Student: An arginine on a loop of the bacterial protein YcfA sits where both chains of an antibody Fv meet it in the model. What surrounds it?

The YcfA target sequence: MKSISGKQLCKIVEQKGWVLKRITGSHHIYENPELEQILSIPVHRNQDLKVGTLRALMKIARLSEEDLL

The starting Fv: VH: QVQLVQSGAEVKKPGASVKVSCKGSGYTITEYLLHWVRQAPGQRLEWIGEIEPQYGDPKYNQKFKGRVTLTVDISASTAYMELSSLRSEDTAVYYCARDDDDGVPAIWGQGTLVTVSS VL: DVVMTQSPLSLPVTPGEPASISCRSSQSLLDSDGDNYLNWYLQKPGQSPQLLIYGASNRASGVPDRFSGSGSGTDFTLKISRVEAEDVGVYYCMQDYKDTITFGQGTKVEIK

Structure prediction before any mutation:
Amino acid sequence: MKSISGKQLCKIVEQKGWVLKRITGSHHIYENPELEQILSIPVHRNQDLKVGTLRALMKIARLSEEDLL
Amino acid sequence: QVQLVQSGAEVKKPGASVKVSCKGSGYTITEYLLHWVRQAPGQRLEWIGEIEPQYGDPKYNQKFKGRVTLTVDISASTAYMELSSLRSEDTAVYYCARDDDDGVPAIWGQGTLVTVSS
Amino acid sequence: DVVMTQSPLSLPVTPGEPASISCRSSQSLLDSDGDNYLNWYLQKPGQSPQLLIYGASNRASGVPDRFSGSGSGTDFTLKISRVEAEDVGVYYCMQDYKDTITFGQGTKVEIK
């Protein structure tokens, strides 16, 4: 699976109903009212996320690989 | 208020390893990316790598990959850089630097002189 | 590899006069969102680097307004409108576009 940047993931989760709550340091903190969950996305310029980190975030966000396209 | 305090100067022989510490205070270490940068005498700044402390994800300058290890002890609010197989050209001041809220290294430690000599 | 090239490498100045430093990158630092990933640092003698300008043109907190940055893509400029004695040191441009961070050679600013 090819990774994407934290910036790109932020755009994707926003399209999936996640709402930016605040930014703490380099982390963008999202909530989704329907899931009662917090999603902490590290945003480090245009760097791609490590694949393991991306998979962990996708699980919380209920995303599939198709959602990254 | 926000500070990065590094360990003291070190003198090493070629082939040894060095581990430099960087203790953060005044902030939560997991919230910000931390970089390591060095400067040999009379030379430009050279980026060694960075670590995302929440997920334990280091990224290295390819020049140093295989010789450098970046780690964080979250409970001690301390980051570490270990450089192995030291050579005389590794003589430099080593800095840790934390990103600010705009994602740019803005908070720098005081630097740690590492001297590699026979 | 993104190579950063500064000019001049040495810049003797008279206090009160303007100064200008050029930085060129081997690749564009402008992303699709219109952000430039070019930053400027000052390293005063015996000190750690301090951030002056980020994103090509934004002054960092506490930086006097006599410092300004401009440029886009591959060509960038740092200007000091009126140099003060405390401005001596080595100025570095730095790119942090994606996977690597690289610095320019440095421009040594000193009082003549």

Tutor: That is target Arg45. It forms a salt bridge with Glu50 of the heavy chain, HC, while the light chain, LC, closes around it. The site also includes two histidines and several lysines. Numbering is sequential along each chain, and residues without an HC or LC label belong to YcfA. All structures and binding outcomes here are computational estimates, and none has been measured.

Student: How does the design with HC p.Glu31Tyr/HC p.Lys59Arg fare?

Tutor: It scores above the start and becomes the parent, the best design so far, on which further changes are made. HC Tyr31 keeps the glutamate's contact with Thr24, adding His27 and a backbone hydrogen bond with Ser26. Where the lysine only rests against Gln47, HC Arg59 hydrogen-bonds to it and to the Asp48 backbone, though it nears the like-charged Lys50. Either change could be responsible.

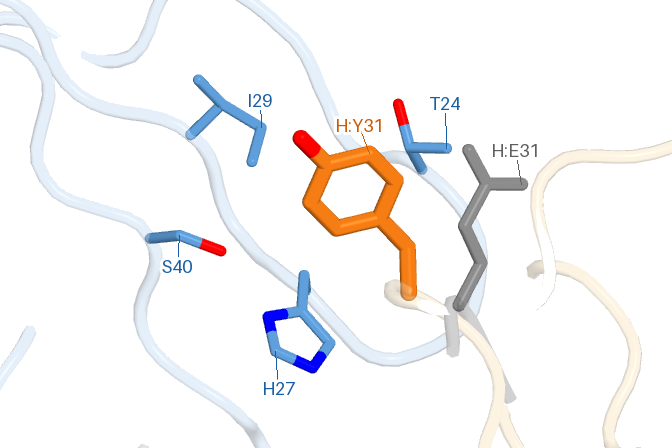
HC p.Glu31Tyr, with the old side chain gray, the new one orange, and target Thr24, His27, Ile29 and Ser40 blue. The close-ups each come from a single predicted structure, whose polar contacts are dashed; the text follows the consensus of the predictions, so the two can differ.

Student: What about HC p.Glu52Asp/LC p.Asp96Ala?

Tutor: This design scores above the parent, and both changes carry forward. HC Glu52 hydrogen-bonds to His27, whereas the shorter aspartate bonds to both His27 and His44, suggesting a better-placed carboxylate. LC Ala96 trades packing against Arg45 for a backbone hydrogen bond, and LC Asp33 gains a salt bridge with Lys11. The credit cannot be divided between the changes.

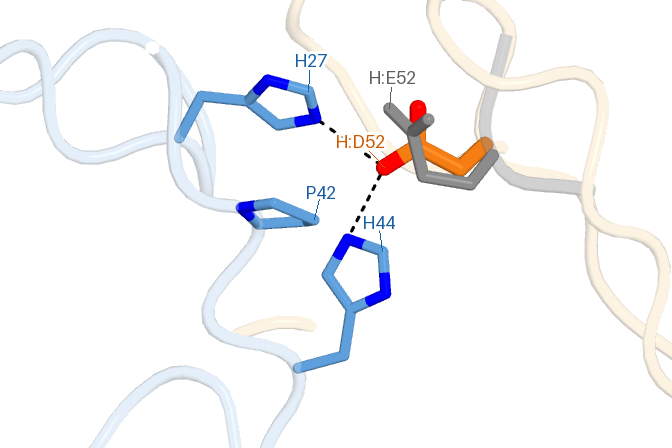
HC p.Glu52Asp beside target His27, Pro42 and His44.

Student: And HC p.Asp52Phe?

Tutor: It scores below the parent. The ring lies against Ser26, His27 and His44 but cannot make the aspartate's hydrogen bonds. These histidines seem to prefer a polar partner to nonpolar bulk.

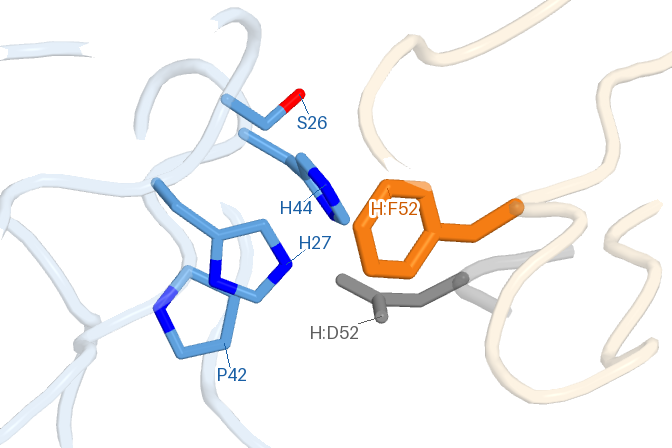
HC p.Asp52Phe among target Ser26, His27, Pro42 and His44.

Student: What does HC p.Asp99Phe do in CDR-H3?

Tutor: That design scores below the parent too. The aspartate hydrogen-bonds to Ser26, while the phenylalanine finds no lasting partner on the target, so a polar contact is apparently lost for nothing in return.

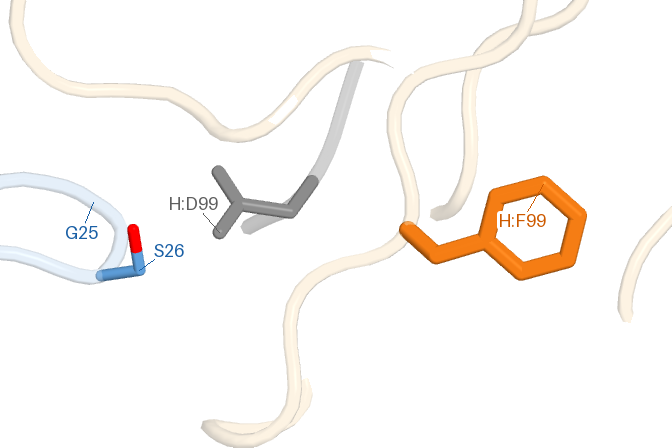
HC p.Asp99Phe with target Gly25 and Ser26.

Student: How about LC p.Ile101Tyr?

Tutor: It scores below the parent. Tyrosine keeps the isoleucine's packing against Arg45 and adds a hydrogen bond to it, and LC Lys98 gains a salt bridge with Asp48. Those contacts look favorable and do not explain the result.

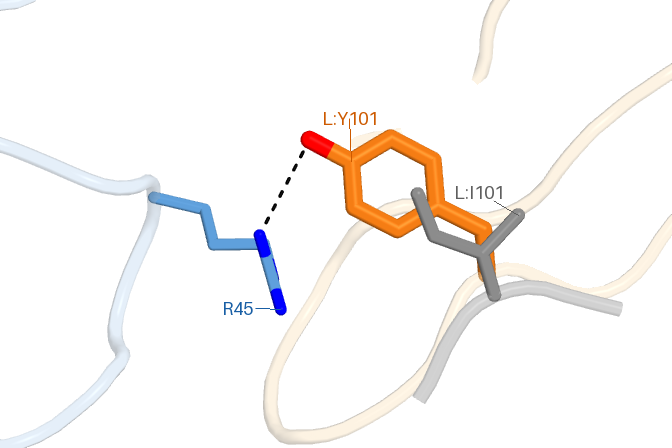
LC p.Ile101Tyr next to target Arg45.

Student: What happens with HC p.Asp57Gly/LC p.Tyr37Pro?

Tutor: The pair scores far below the parent. Beforehand, HC Asp57 lies against Lys50 and hydrogen-bonds to Thr53, and LC Tyr37 rests on Arg45 and Asn46. Afterwards the Fv cannot be placed reliably, so its contacts are unknown. Glycine and proline remove those side chains and can also alter loop shape, and either might do the damage.

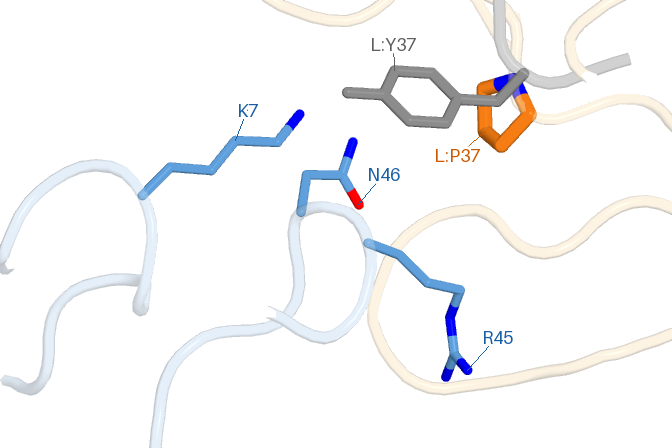
LC p.Tyr37Pro with target Lys7, Arg45 and Asn46.

Student: And HC p.Arg59Lys/LC p.Ala96Met?

Tutor: This one scores below the parent. HC Lys59 hydrogen-bonds to Gln47 but gives up the arginine's bond to the Asp48 backbone and its contact with Lys50. LC Met96 keeps the backbone bond to Arg45 and adds packing there. The lost arginine contacts may matter, but the methionine could also carry a cost.

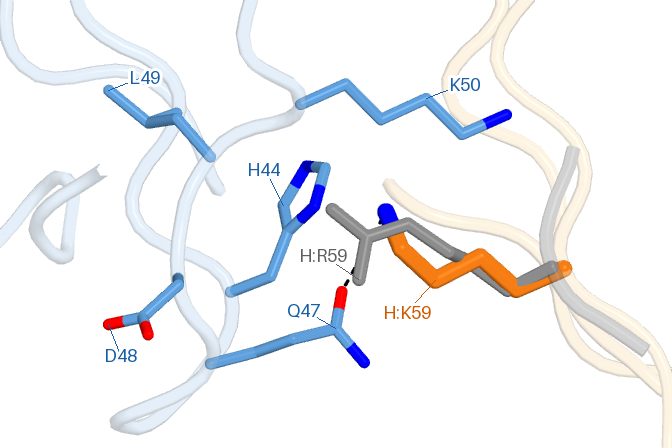
HC p.Arg59Lys near target His44, Gln47, Asp48, Leu49 and Lys50.

Student: Where does HC p.Arg59Ser/HC p.Asp102Trp land?

Tutor: It scores about level with the parent, which stays. HC Ser59 loses the Asp48 bond but hydrogen-bonds to Gln47 and Lys50, and it removes a positive charge from beside that lysine. HC Trp102, like the aspartate, only grazes Arg45. Gains and losses may be cancelling.

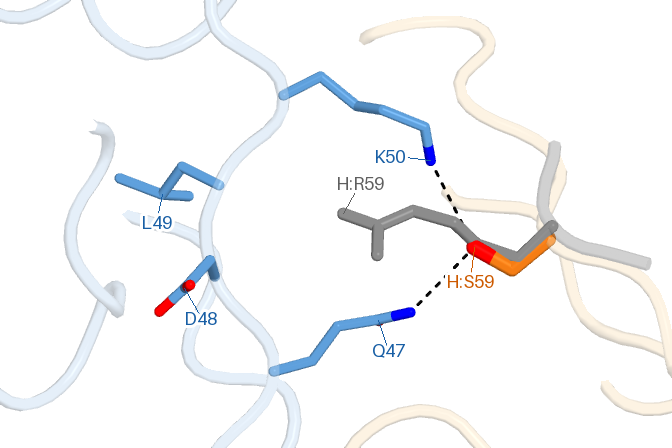
HC p.Arg59Ser beside target Gln47, Asp48, Leu49 and Lys50.

Student: What comes of HC p.Asp57Arg?

Tutor: The design scores far below the parent. The aspartate's contacts with Lys50 and Thr53 disappear, the arginine holds on to nothing, and the Fv shifts, taking HC Tyr31 off His27 and Ile29. Replacing a negative charge with a long, positive side chain beside Lys50 plausibly causes repulsion.

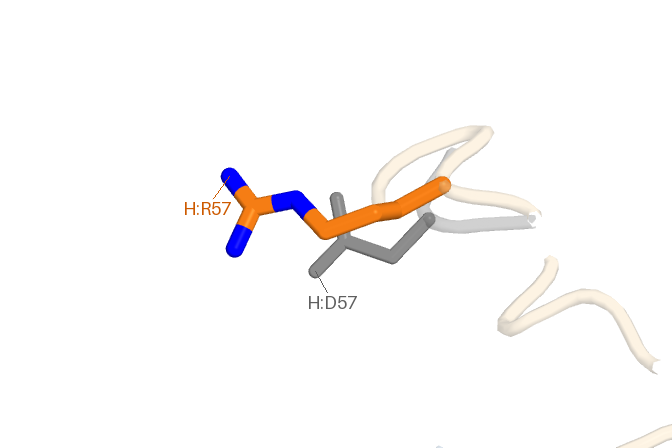
HC p.Asp57Arg, with the old binder laid onto the new pose and no target residue close enough to draw.

Student: And HC p.Tyr55Asn?

Tutor: It also scores far below the parent. The tyrosine spans His27, Pro42 and Thr53 and hydrogen-bonds to the Ser40 backbone. Asparagine keeps none of this, probably because it lacks the reach and the broad ring. HC Tyr31 and HC Tyr32 lose some packing as well.

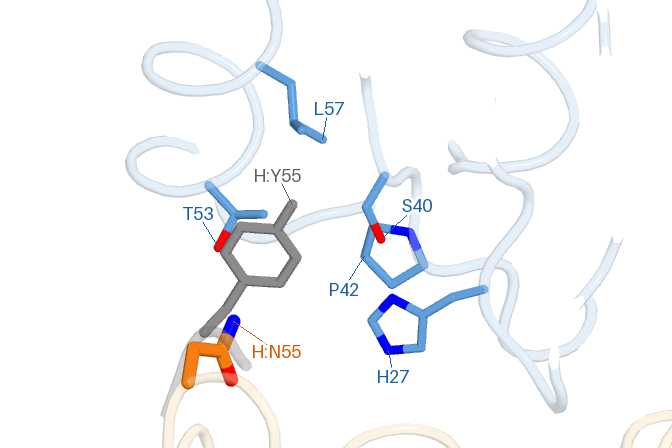
HC p.Tyr55Asn with target His27, Ser40, Pro42, Thr53 and Leu57.

Student: How does HC p.Pro58Thr compare?

Tutor: It scores above the parent and takes its place. The proline's backbone hydrogen-bonds to Lys50, while threonine only brushes that residue, so the contacts do not account for the gain. Removing proline's rigid ring might let CDR-H2 settle better, but that is conjecture.

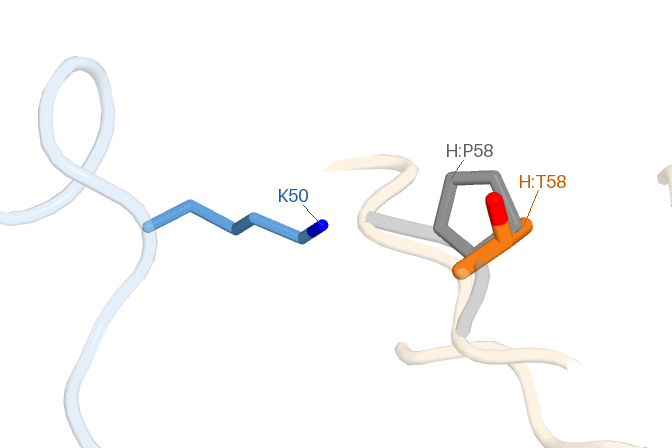
HC p.Pro58Thr next to target Lys50.

Student: What about HC p.Tyr31Glu, which restores the starting residue?

Tutor: The design scores about the same as the parent, so tyrosine stays. Glutamate loses the ring's packing against His27 and Ile29 and the backbone bond with Ser26, but it still touches Thr24 and its backbone bonds to His27. The ring seems dispensable in this setting.

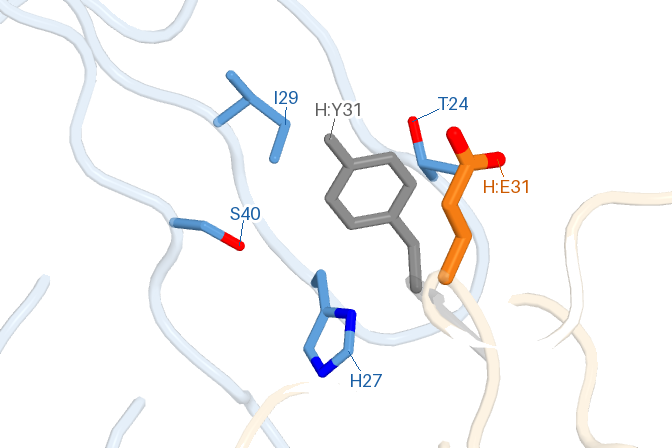
HC p.Tyr31Glu near target Thr24, His27, Ile29 and Ser40.

Student: And HC p.Asp99Ser/LC p.Ile101Val?

Tutor: Together they score far below the parent. HC Asp99 has only a glancing contact with Ser26 in this parent, and LC Ile101 sits against Arg45. Neither smaller replacement keeps a stable contact, and the Fv moves on the target. The original residues may help hold its orientation, though their effects are not separated here.

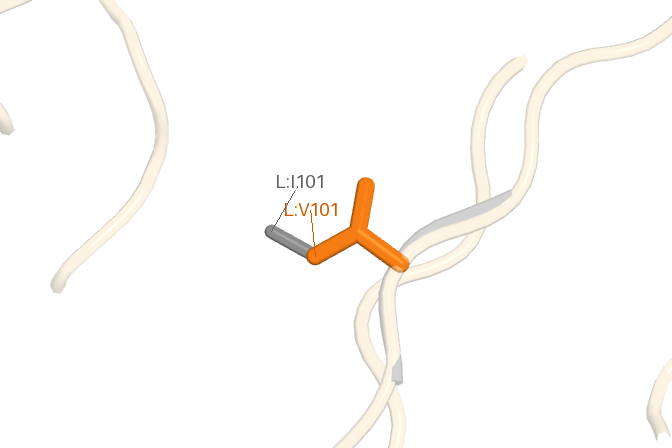
LC p.Ile101Val, with the old binder superimposed on the new pose and no target residue near enough to show.

Student: How does HC p.Arg59Lys/LC p.Tyr97Leu do?

Tutor: It scores below the parent. HC Lys59 still touches Gln47 but loses Asp48 and Lys50, and LC Leu97 keeps only part of the tyrosine's backbone bonding to Asn46. This again suggests that lysine suits HC position 59 less well than arginine, although another change accompanies it each time.

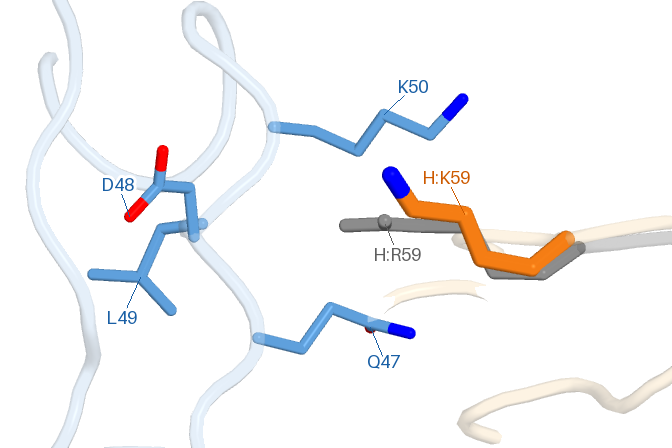
HC p.Arg59Lys with target Gln47, Asp48, Leu49 and Lys50.

Student: What is the result for LC p.Lys98Tyr?

Tutor: That design scores below the parent. The backbone bond to Arg45 survives, but the lysine's packing against Asn46 goes. So do a backbone bond between LC Tyr97 and Asn46 and the HC Glu50 bond to Gln47, so the ring may unsettle the fit along this target loop.

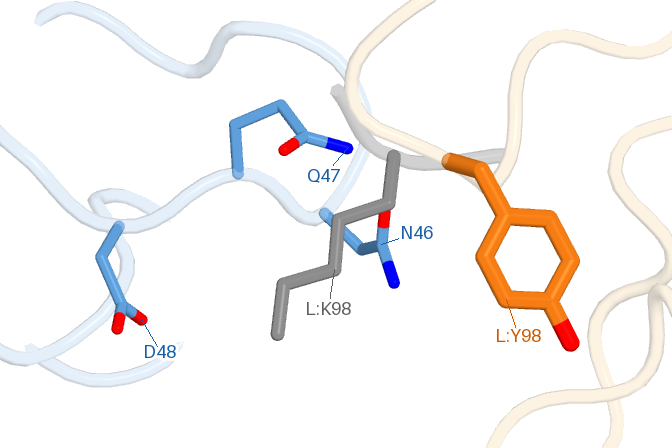
LC p.Lys98Tyr beside target Asn46, Gln47 and Asp48.

Student: And HC p.Asp100Asn/LC p.Tyr37Gln?

Tutor: It scores far below the parent. HC position 100 only skims Gly25 and Ser26 with either residue. LC Tyr37 hydrogen-bonds to Lys7 and lies against Arg45 and Asn46, whereas glutamine hardly reaches Asn46, and the salt bridge from LC Asp33 to Lys11 is lost too. The missing tyrosine is the likelier cause, but no design changes it alone.

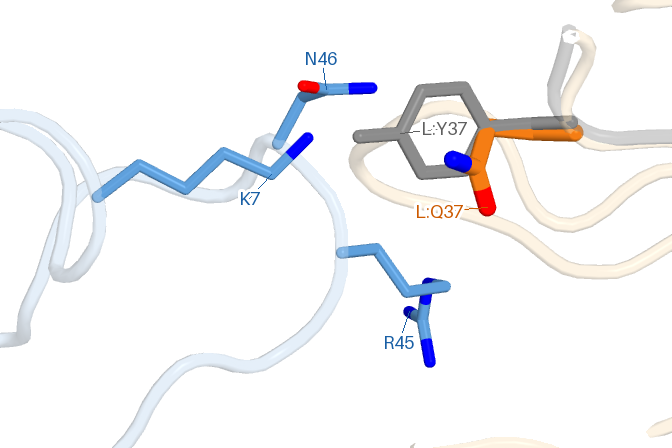
LC p.Tyr37Gln near target Lys7, Arg45 and Asn46.

Student: What about HC p.Asp52Glu/LC p.Ala96Met?

Tutor: This pair scores below the parent. The longer HC Glu52 keeps the hydrogen bond to His27 but loses the one to His44, while LC Met96 packs against Arg45, which alanine only brushes. That fits a preference for aspartate at the histidines, though methionine may contribute to the drop.

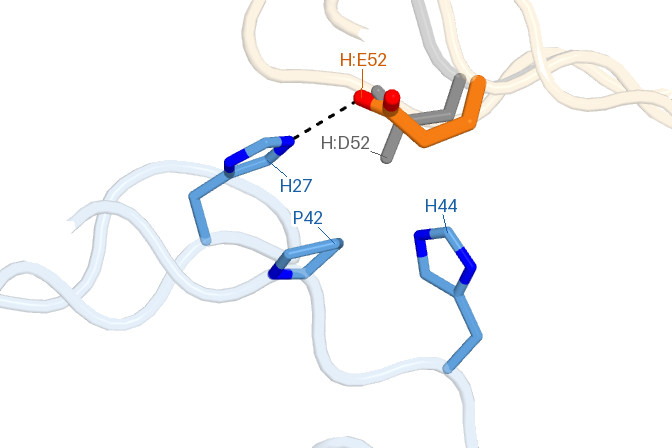
HC p.Asp52Glu beside target His27, Pro42 and His44.

Student: Which design is best overall?

Tutor: The one carrying HC p.Glu31Tyr/HC p.Glu52Asp/HC p.Pro58Thr/HC p.Lys59Arg/LC p.Asp96Ala. It scores far above the start, and its interface is predicted with moderate confidence.

Its sequence: VH: QVQLVQSGAEVKKPGASVKVSCKGSGYTITYYLLHWVRQAPGQRLEWIGEIDPQYGDTRYNQKFKGRVTLTVDISASTAYMELSSLRSEDTAVYYCARDDDDGVPAIWGQGTLVTVSS VL: DVVMTQSPLSLPVTPGEPASISCRSSQSLLDSDGDNYLNWYLQKPGQSPQLLIYGASNRASGVPDRFSGSGSGTDFTLKISRVEAEDVGVYYCMQAYKDTITFGQGTKVEIK

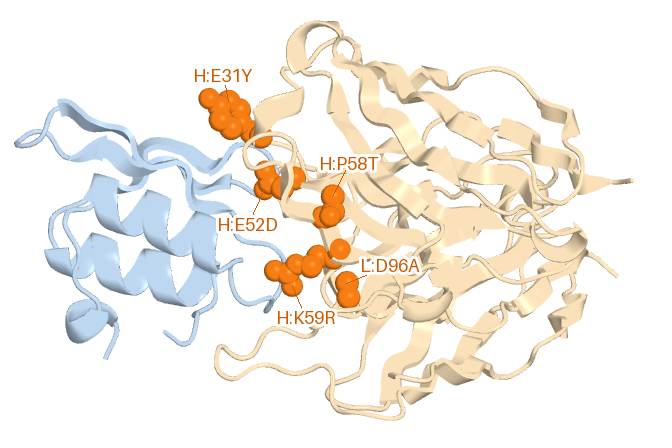
The whole final complex, with YcfA pale blue, the Fv pale orange and the side chains that differ from the start as orange spheres.

Student: So what does this target want from a binder?

Tutor: The predictions favor a closely fitted CDR-H2. That means a short acid at HC position 52 bonding to His27 and His44, a tyrosine at HC position 55 covering Pro42 and its neighbors, and an aspartate at HC position 57 beside Lys50 and Thr53. Threonine is preferred to proline at HC position 58, for unclear reasons. HC position 59 appears to suit a hydrogen-bonding partner for the loop from Gln47 to Lys50, with arginine or perhaps serine ahead of lysine, though that rests on paired changes. HC position 31 accepts tyrosine or glutamate.

Around Arg45, the favored design offers a salt bridge from HC Glu50 and packing from LC Tyr37 and LC Ile101, while the backbones of LC Tyr97 and LC Lys98 bond to the same loop. LC Asp31, LC Asp33 and LC Asp35 pair with Lys7, and LC Asp33 also with Lys11, although no design varies these acids or HC Glu50.

The predictions argue against a positive charge at HC position 57, and against giving up HC Tyr55 or, less certainly, LC Tyr37. They also disfavor shrinking HC Asp99 and LC Ile101 together, phenylalanine at HC position 52 or 99, and tyrosine at LC position 98 or 101. On this polar, positively charged site, they favor keeping well-placed acids and the existing interface tyrosines over adding bulk.